Engineer: The target is the bacterial flagellar export chaperone FliS: MVPNQARDIYGHLESQTKIHPVKLIHMLFERVLIHLDHAEEGIRENSPRKRGENLGKAVAIISELNGSVSRDDKSEAALFLRGLYEAILVELPKVSVNNDTRILQRSREYIEKLKEVWEQTAMVENGLECRSKNKGENLRSIPGKEKGFAPESSSRKLSFSI

The starting design is a 90-residue minibinder: MALPKLSKSFKKLLRKAIRKVIKEYGPEAKKGKYSPKEIIEKLVKELVKINPKEKNLFELIAFVIFREAELKNGKDLFEYLEKLEKELEK

Modelled complex:
């Protein structure tokens, strides 16, 4: 449905089914996780095509997420978030060369953590439904609630992709 | 993976919190009193005391620290924290 990028999303908006920017970011996190899982499957199946296609798609989405963080946002949260995305973008392409699933799993864990923070902060603040319950609860170090993690800046920036 | 970028003022704050956690909990953690996850929670608590408004950021940063320590030092969290504290000085 929302396959490819800002242009497809723009056409969808003209059909009047606008996607809230905060929800769009959440969908991008979910999509990255799916592609990372499929890339890992490609490694297990000895399928370089499946690995490479899914890694490429994950990298493209993470690059979009990184670009959605406004360069004018000088907060600690924005600085850290951009740095985290950039670190993941340096590491993930290495999997296409070395099949190192540890890199893949580390990146997956960071994206999943960002999704959880987004669910607990930006989605709650905007009255959006959280679909992930109790998952990873034993390993989560963020039991707190709260807004304030640069979700507002990310939401404003991402309006361009719609 | 290198630690994501932090401002100079935030690096100083993080260094203070790390040193306090090492000093207050290190000896008992070596005796097995605290799990690595519990130590990370104490780090977050120290950071929140300084700036409560950034709790979610501190929890994210602490999660990254925890995972990097687990991957690089084989679960020796305090050895990783000592190295990190020195790296943040630069």
């Amino acid at each position: 449905m929302v396959p490819n990028q800002a242009r497809d999303i723009y056409g969808h908006l003209e059909s009047q089914t606008k996607i809230h920017p905060v929800k769009l970011i959440h969908m991008l996190f979910e999509r990255v996780l799916i592609h990372l899982d499929h890339a890992e499957e490609g490694i297990r199946e000895n399928s370089p095509r499946k690995r490479g296609e899914n890694l490429g798609k994950a990298v493209a989405i993470i690059s979009e997420l990184n670009g959605s963080v406004s360069r004018d946002d000088k907060s600690e949260a924005a600085l850290f978030l951009r740095g985290l995305y950039e670190a993941i973008l340096v590491e993930l392409p290495k999997v296409s060369v070395n099949n190192d699933t540890r890199i893949l799993q580390r990146s997956r864990e960071y994206i999943e953590k960002l999704k959880e923070v987004w669910e607990q902060t930006a989605m709650v603040e905007n009255g959006l439904e959280c679909r992930s319950k109790n998952k990873g609860e034993n390993l989560r170090s963020i039991p707190g609630k709260e807004k304030g993690f640069a979700p507002e800046s990310s939401s404003r920036k991402l309006s361009f992709s719609i | 993976m290198a630690l994501p970028k932090l401002s100079k003022s935030f690096k100083k704050l993080l260094r203070k919190a790390i040193r306090k956690v090492i000093k207050e909990y290190g000896p008992e953690a070596k005796k097995g009193k605290y799990s690595p996850k519990e130590i990370i929670e104490k780090l977050v608590k120290e950071l929140v005391k300084i700036n409560p408004k950034e709790k979610n950021l501190f929890e994210l940063i602490a999660f990254v620290i925890f995972r990097e320590a687990e991957l690089k030092n084989g679960k020796d969290l305090f050895e990783y924290l000592e190295k990190l504290e020195k790296e943040l000085e630069k």

How does it sit?

Analyst: All structures and outcomes here come from computation, not from measurement. The binder's third helix lies against target helices, with L57, L60, I61 and V64 gathered around target F80. Further along, binder R67 and E68 form salt bridges with target E109 and R106, respectively. The binder's opening loop also covers F80 and, with the first helix, reaches target E76.

Engineer: The first step is E68Y. Besides pairing with target R106, binder E68 hydrogen-bonds to target Y110. Does the mutation hurt binding?

Analyst: Yes, predicted binding suffers badly. The variant cannot be placed reliably on the target. Tyrosine gives up the negative charge, and its ring may be too bulky here.

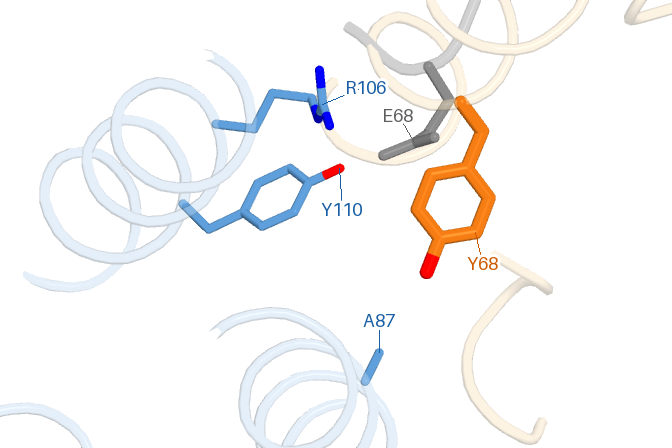
E68Y, with the old side chain gray, the new one orange, and target A87, R106 and Y110 blue. Each close-up shows one of several predicted models, with close polar atoms joined by dashes; some don't hold up in repeat predictions, and the text doesn't count them.

Engineer: E59I replaces a third-helix glutamate that only grazes target P143. True or false: it binds less tightly than the starting design.

Analyst: True, it is predicted to bind far less tightly. The isoleucine just brushes target K113 and V117, while binder N56 gains contact with V117 and binder L60 with K113. These contacts don't explain so large a loss.

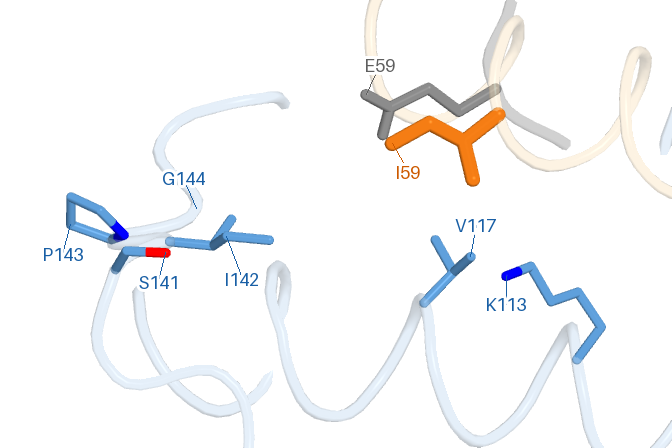
E59I, shown with target K113, V117 and P143.

Engineer: Binder L57 rests against target E76, A77 and F80. Does L57F reduce binding?

Analyst: No, predicted binding holds, and the starting design remains the current lead. Phenylalanine meets the same residues in a shifted pose, which suggests room for a larger hydrophobic group but no reward for it.

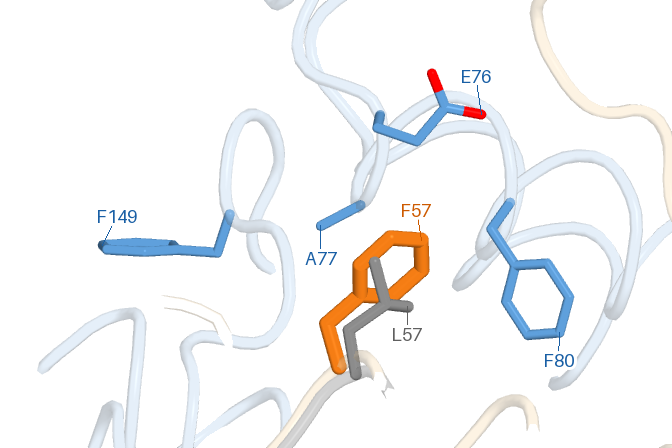
L57F, shown with target E76, A77, F80 and F149.

Engineer: In the binder's first helix, F10 leans on target E76. Does F10M hurt?

Analyst: No, it helps predicted binding, so F10M is carried forward as the current lead. Methionine still lies against E76, and the pose shifts. A flexible chain may settle more easily than a rigid ring, though the contacts show no clear cause.

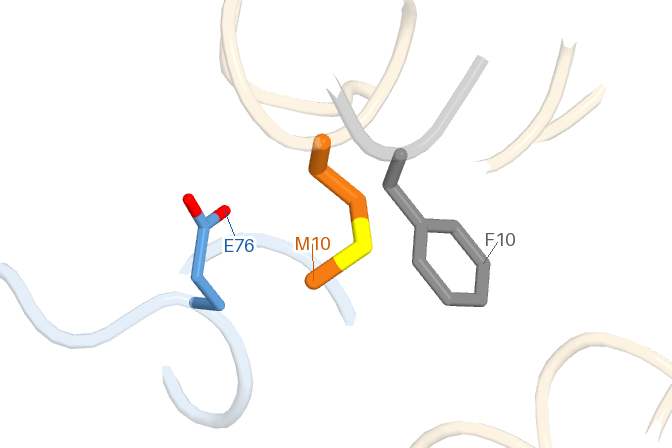
F10M, shown with target E76.

Engineer: E68P removes the glutamate that bonds with target R106 and Y110. True or false: it binds less tightly than the current lead.

Analyst: True, modelled binding is weaker. Proline makes no consistent contact with the target. Binder E70 pairs with R106 instead, but binder L71 loses its contact there, and binder R67 comes close to that like charge. Proline may also strain the helix, since it lacks a backbone amide hydrogen.

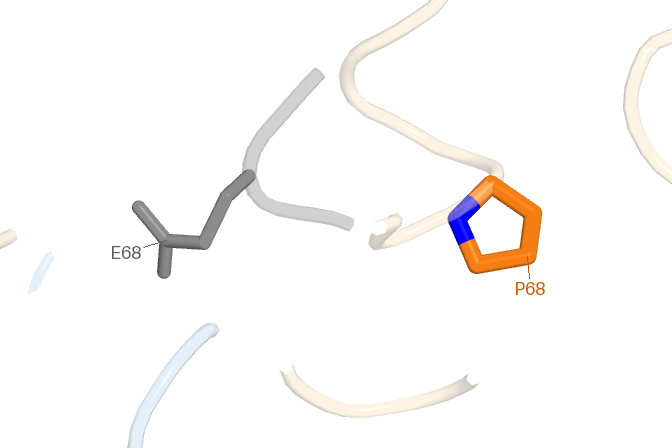
E68P, with the old binder laid onto the new pose and no target residue near enough to draw.

Engineer: L57S changes the leucine lying against target E76, A77 and F80. Does it reduce binding?

Analyst: Yes, it sharply reduces predicted binding. The binder shifts, and serine keeps only the contact with A77. A small polar side chain probably leaves the aromatic surface of F80 poorly covered.

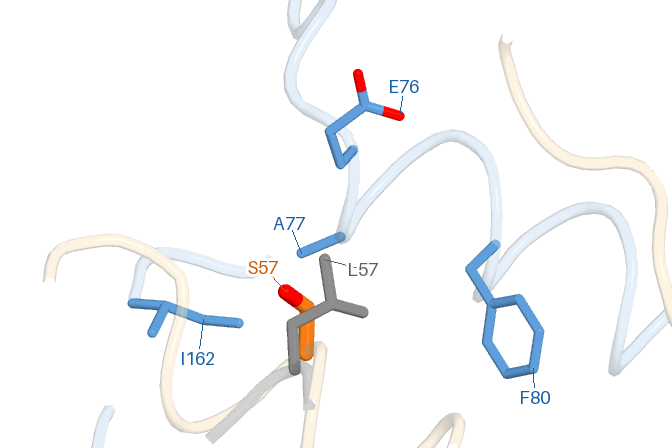
L57S, shown with target E76, A77, F80 and I162.

Engineer: Next door on the third helix, binder N56 touches target T121. Does N56S hurt?

Analyst: No, computed binding is essentially unchanged, and the mutation is not kept. Serine only skims target V117 and T121, so the asparagine's contact seems to contribute little.

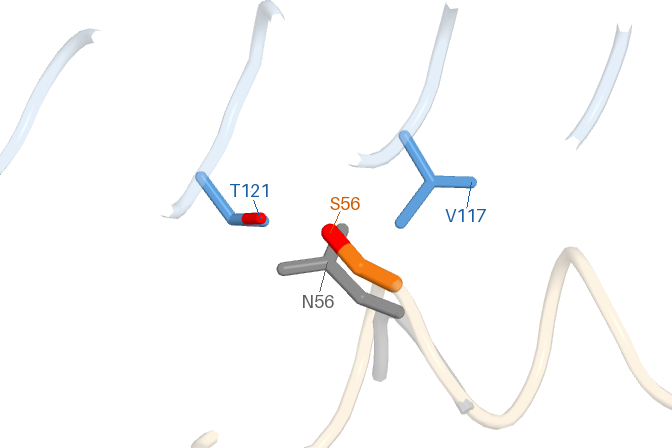
N56S, shown with target V117 and T121.

Engineer: E68L puts leucine in place of the glutamate linked to target R106 and Y110. True or false: it binds less tightly than the current lead.

Analyst: True, and the predicted loss is large. No dependable pose emerges. Leucine suits a helix but can form neither side-chain bond. Since tyrosine and proline also lose, the missing carboxylate is a plausible common cause in these designs.

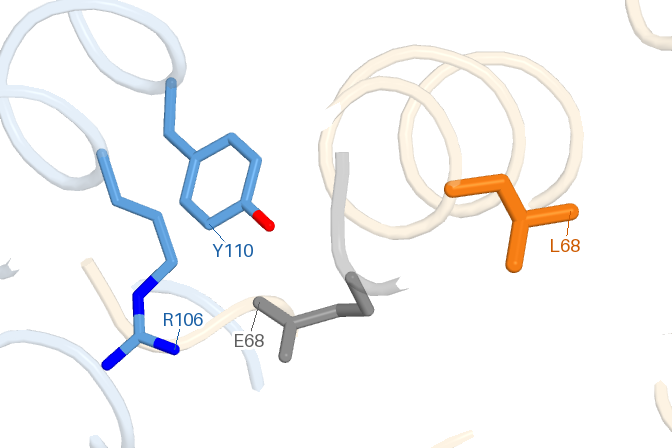
E68L laid onto the earlier design's pose, with target R106 and Y110.

Engineer: In the binder's opening loop, L6 sits on target F80. Does L6R reduce binding?

Analyst: Yes, it is expected to reduce it. Arginine still reaches F80, with the pose altered. It likely brings a charge that prefers water into a patch better served by leucine.

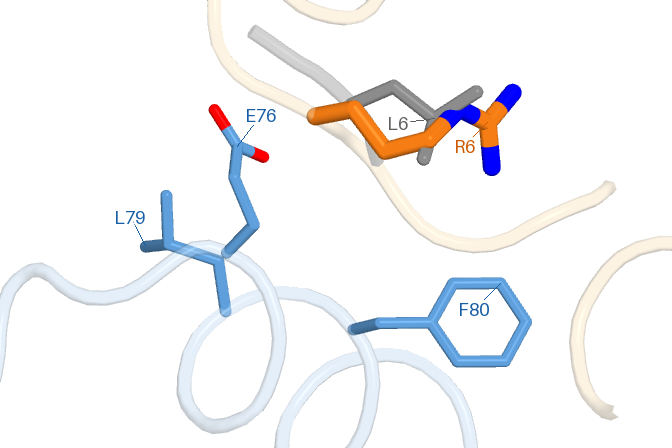
L6R, shown with target E76, L79 and F80.

Engineer: Binder M10 lies against target E76. Does M10R hurt?

Analyst: No, predicted binding stays about level, so methionine remains. The pose moves, and binder N56 picks up target I162. Arginine rests on E76 with no salt bridge, despite their opposite charges. A long, flexible chain may matter more here than charge.

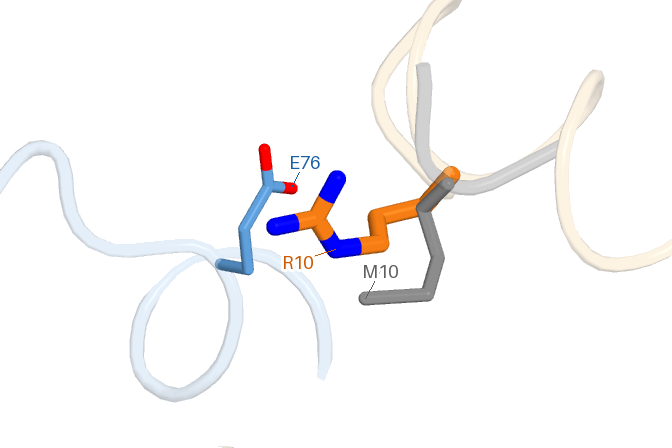
M10R, shown with target E76.

Engineer: L57I swaps the leucine touching target E76, A77 and F80 for its isomer. True or false: it binds less tightly than the current lead.

Analyst: True, it binds less tightly in the prediction. Isoleucine keeps A77 and F80 but loses E76. It branches closer to the backbone than leucine or phenylalanine, so shape and reach appear to count alongside hydrophobicity.

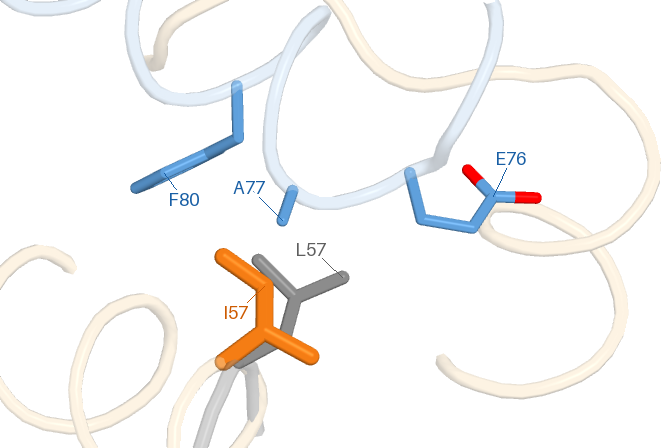
L57I, shown with target E76, A77 and F80.

Engineer: L57D replaces that same leucine, against target E76, A77 and F80, with aspartate. Does it reduce binding?

Analyst: Yes, computed binding falls steeply. The binder's placement is too uncertain to read contacts from. In the old pose, aspartate would put a negative charge beside acidic E76 and nonpolar F80, probably a poor match for both.

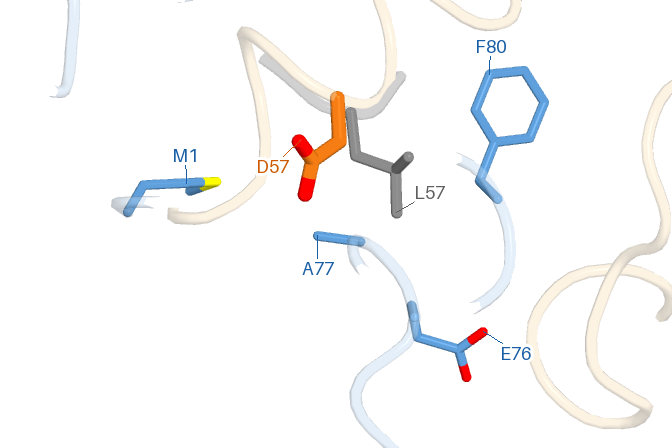
L57D, shown with target M1, E76, A77 and F80.

Engineer: Back in the binder's loop, S7 hydrogen-bonds to target E76. Does S7D hurt?

Analyst: Yes, it hurts predicted binding. Aspartate touches E76 in a shifted pose, but the hydrogen bond is gone. Trading a hydroxyl donor for a like charge likely turns attraction into repulsion.

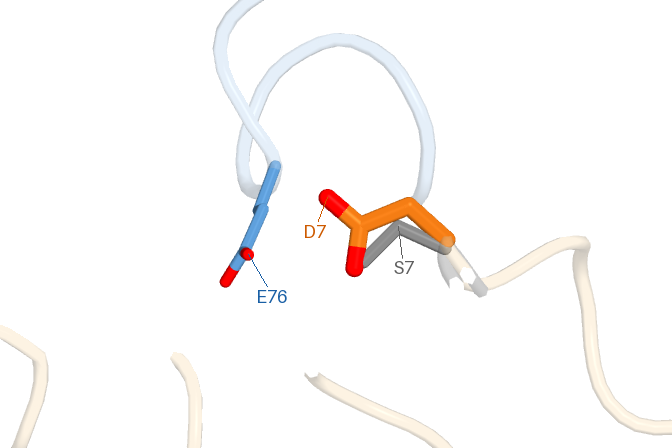
S7D beside target E76, with the old binder laid onto the new pose.

Engineer: F63L changes a third-helix phenylalanine that lies against target E109, Y110 and K113. True or false: it binds less tightly than the current lead.

Analyst: False; it is predicted to bind more tightly, and F63L joins F10M in the current lead. Leucine keeps those neighbours as the pose shifts. Binder E59 gains a salt bridge to target K113, binder L60 reaches target L84, and binder N56 meets target V117. The smaller side chain may let the helix seat better. Binder E68 loses its bonds to target R106 and Y110, so they are apparently not needed in every pose.

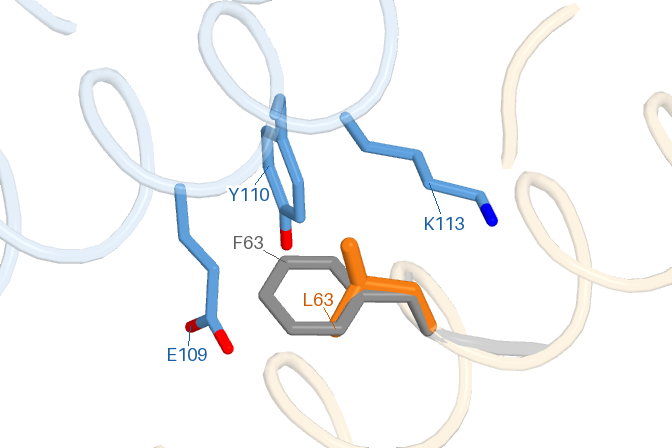
F63L beside target E109, Y110 and K113, with the old binder laid onto the new pose.

Engineer: Binder E59 now pairs with target K113. Does E59Y reduce binding?

Analyst: Yes, modelled binding drops. Tyrosine hardly reaches K113, and binder L71 comes away from target R106. Losing the salt bridge probably contributes, though E59I loses even in a design without that bridge. The negative charge may help more broadly near this lysine.

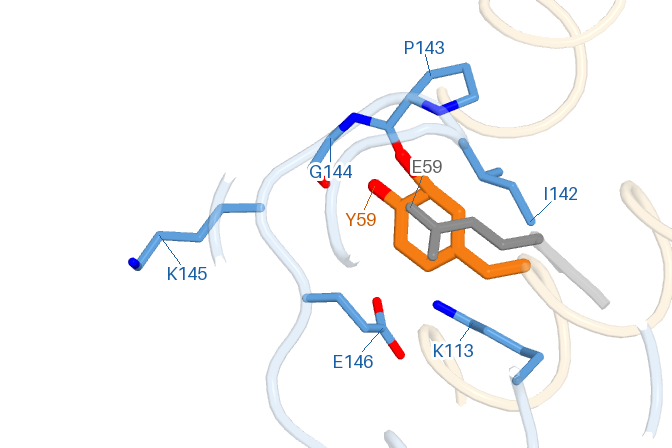
E59Y, shown with target K113 and the stretch from I142 to E146.

Engineer: Which design comes out best overall?

Analyst: F10M+F63L, which has a confidently modelled interface and far better predicted binding than the start: MALPKLSKSMKKLLRKAIRKVIKEYGPEAKKGKYSPKEIIEKLVKELVKINPKEKNLFELIALVIFREAELKNGKDLFEYLEKLEKELEK

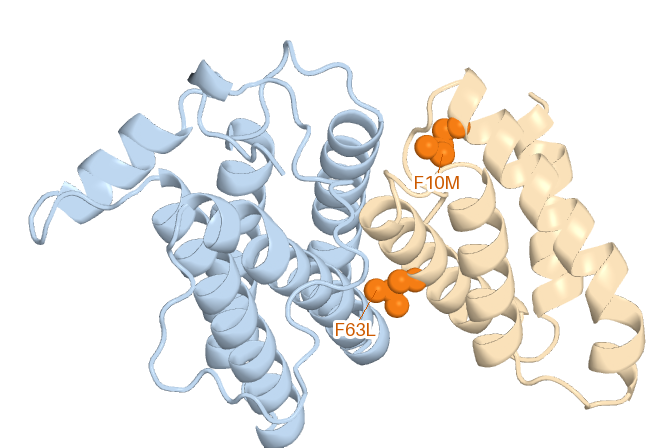
The whole final complex, with the target pale blue, the binder pale orange and the F10M+F63L side chains as orange spheres.

Engineer: What does this target want from a binder?

Analyst: The predictions favor a hydrophobic cover over target F80 and its neighbours, supplied by binder P4, L6, L57, L60, I61 and V64, though only L6 and L57 are probed by mutation. Binder position 57 does best with leucine or phenylalanine. Leucine beats phenylalanine at 63, beside target Y110, and flexible methionine or arginine suits position 10.

Around that core, they favor polar partners. Binder S7 and S9 hydrogen-bond to target E76, while binder E59, R67 and E70 pair with target K113, E109 and R106, respectively. Glutamate is also the safest choice at binder position 68, although its replacements all come before F63L changes the pose.

On the binder, the predictions argue against serine, aspartate or isoleucine at 57, arginine at 6, an acid at 7 facing target E76, and trading the glutamates at 59 or 68 for hydrophobic or aromatic side chains.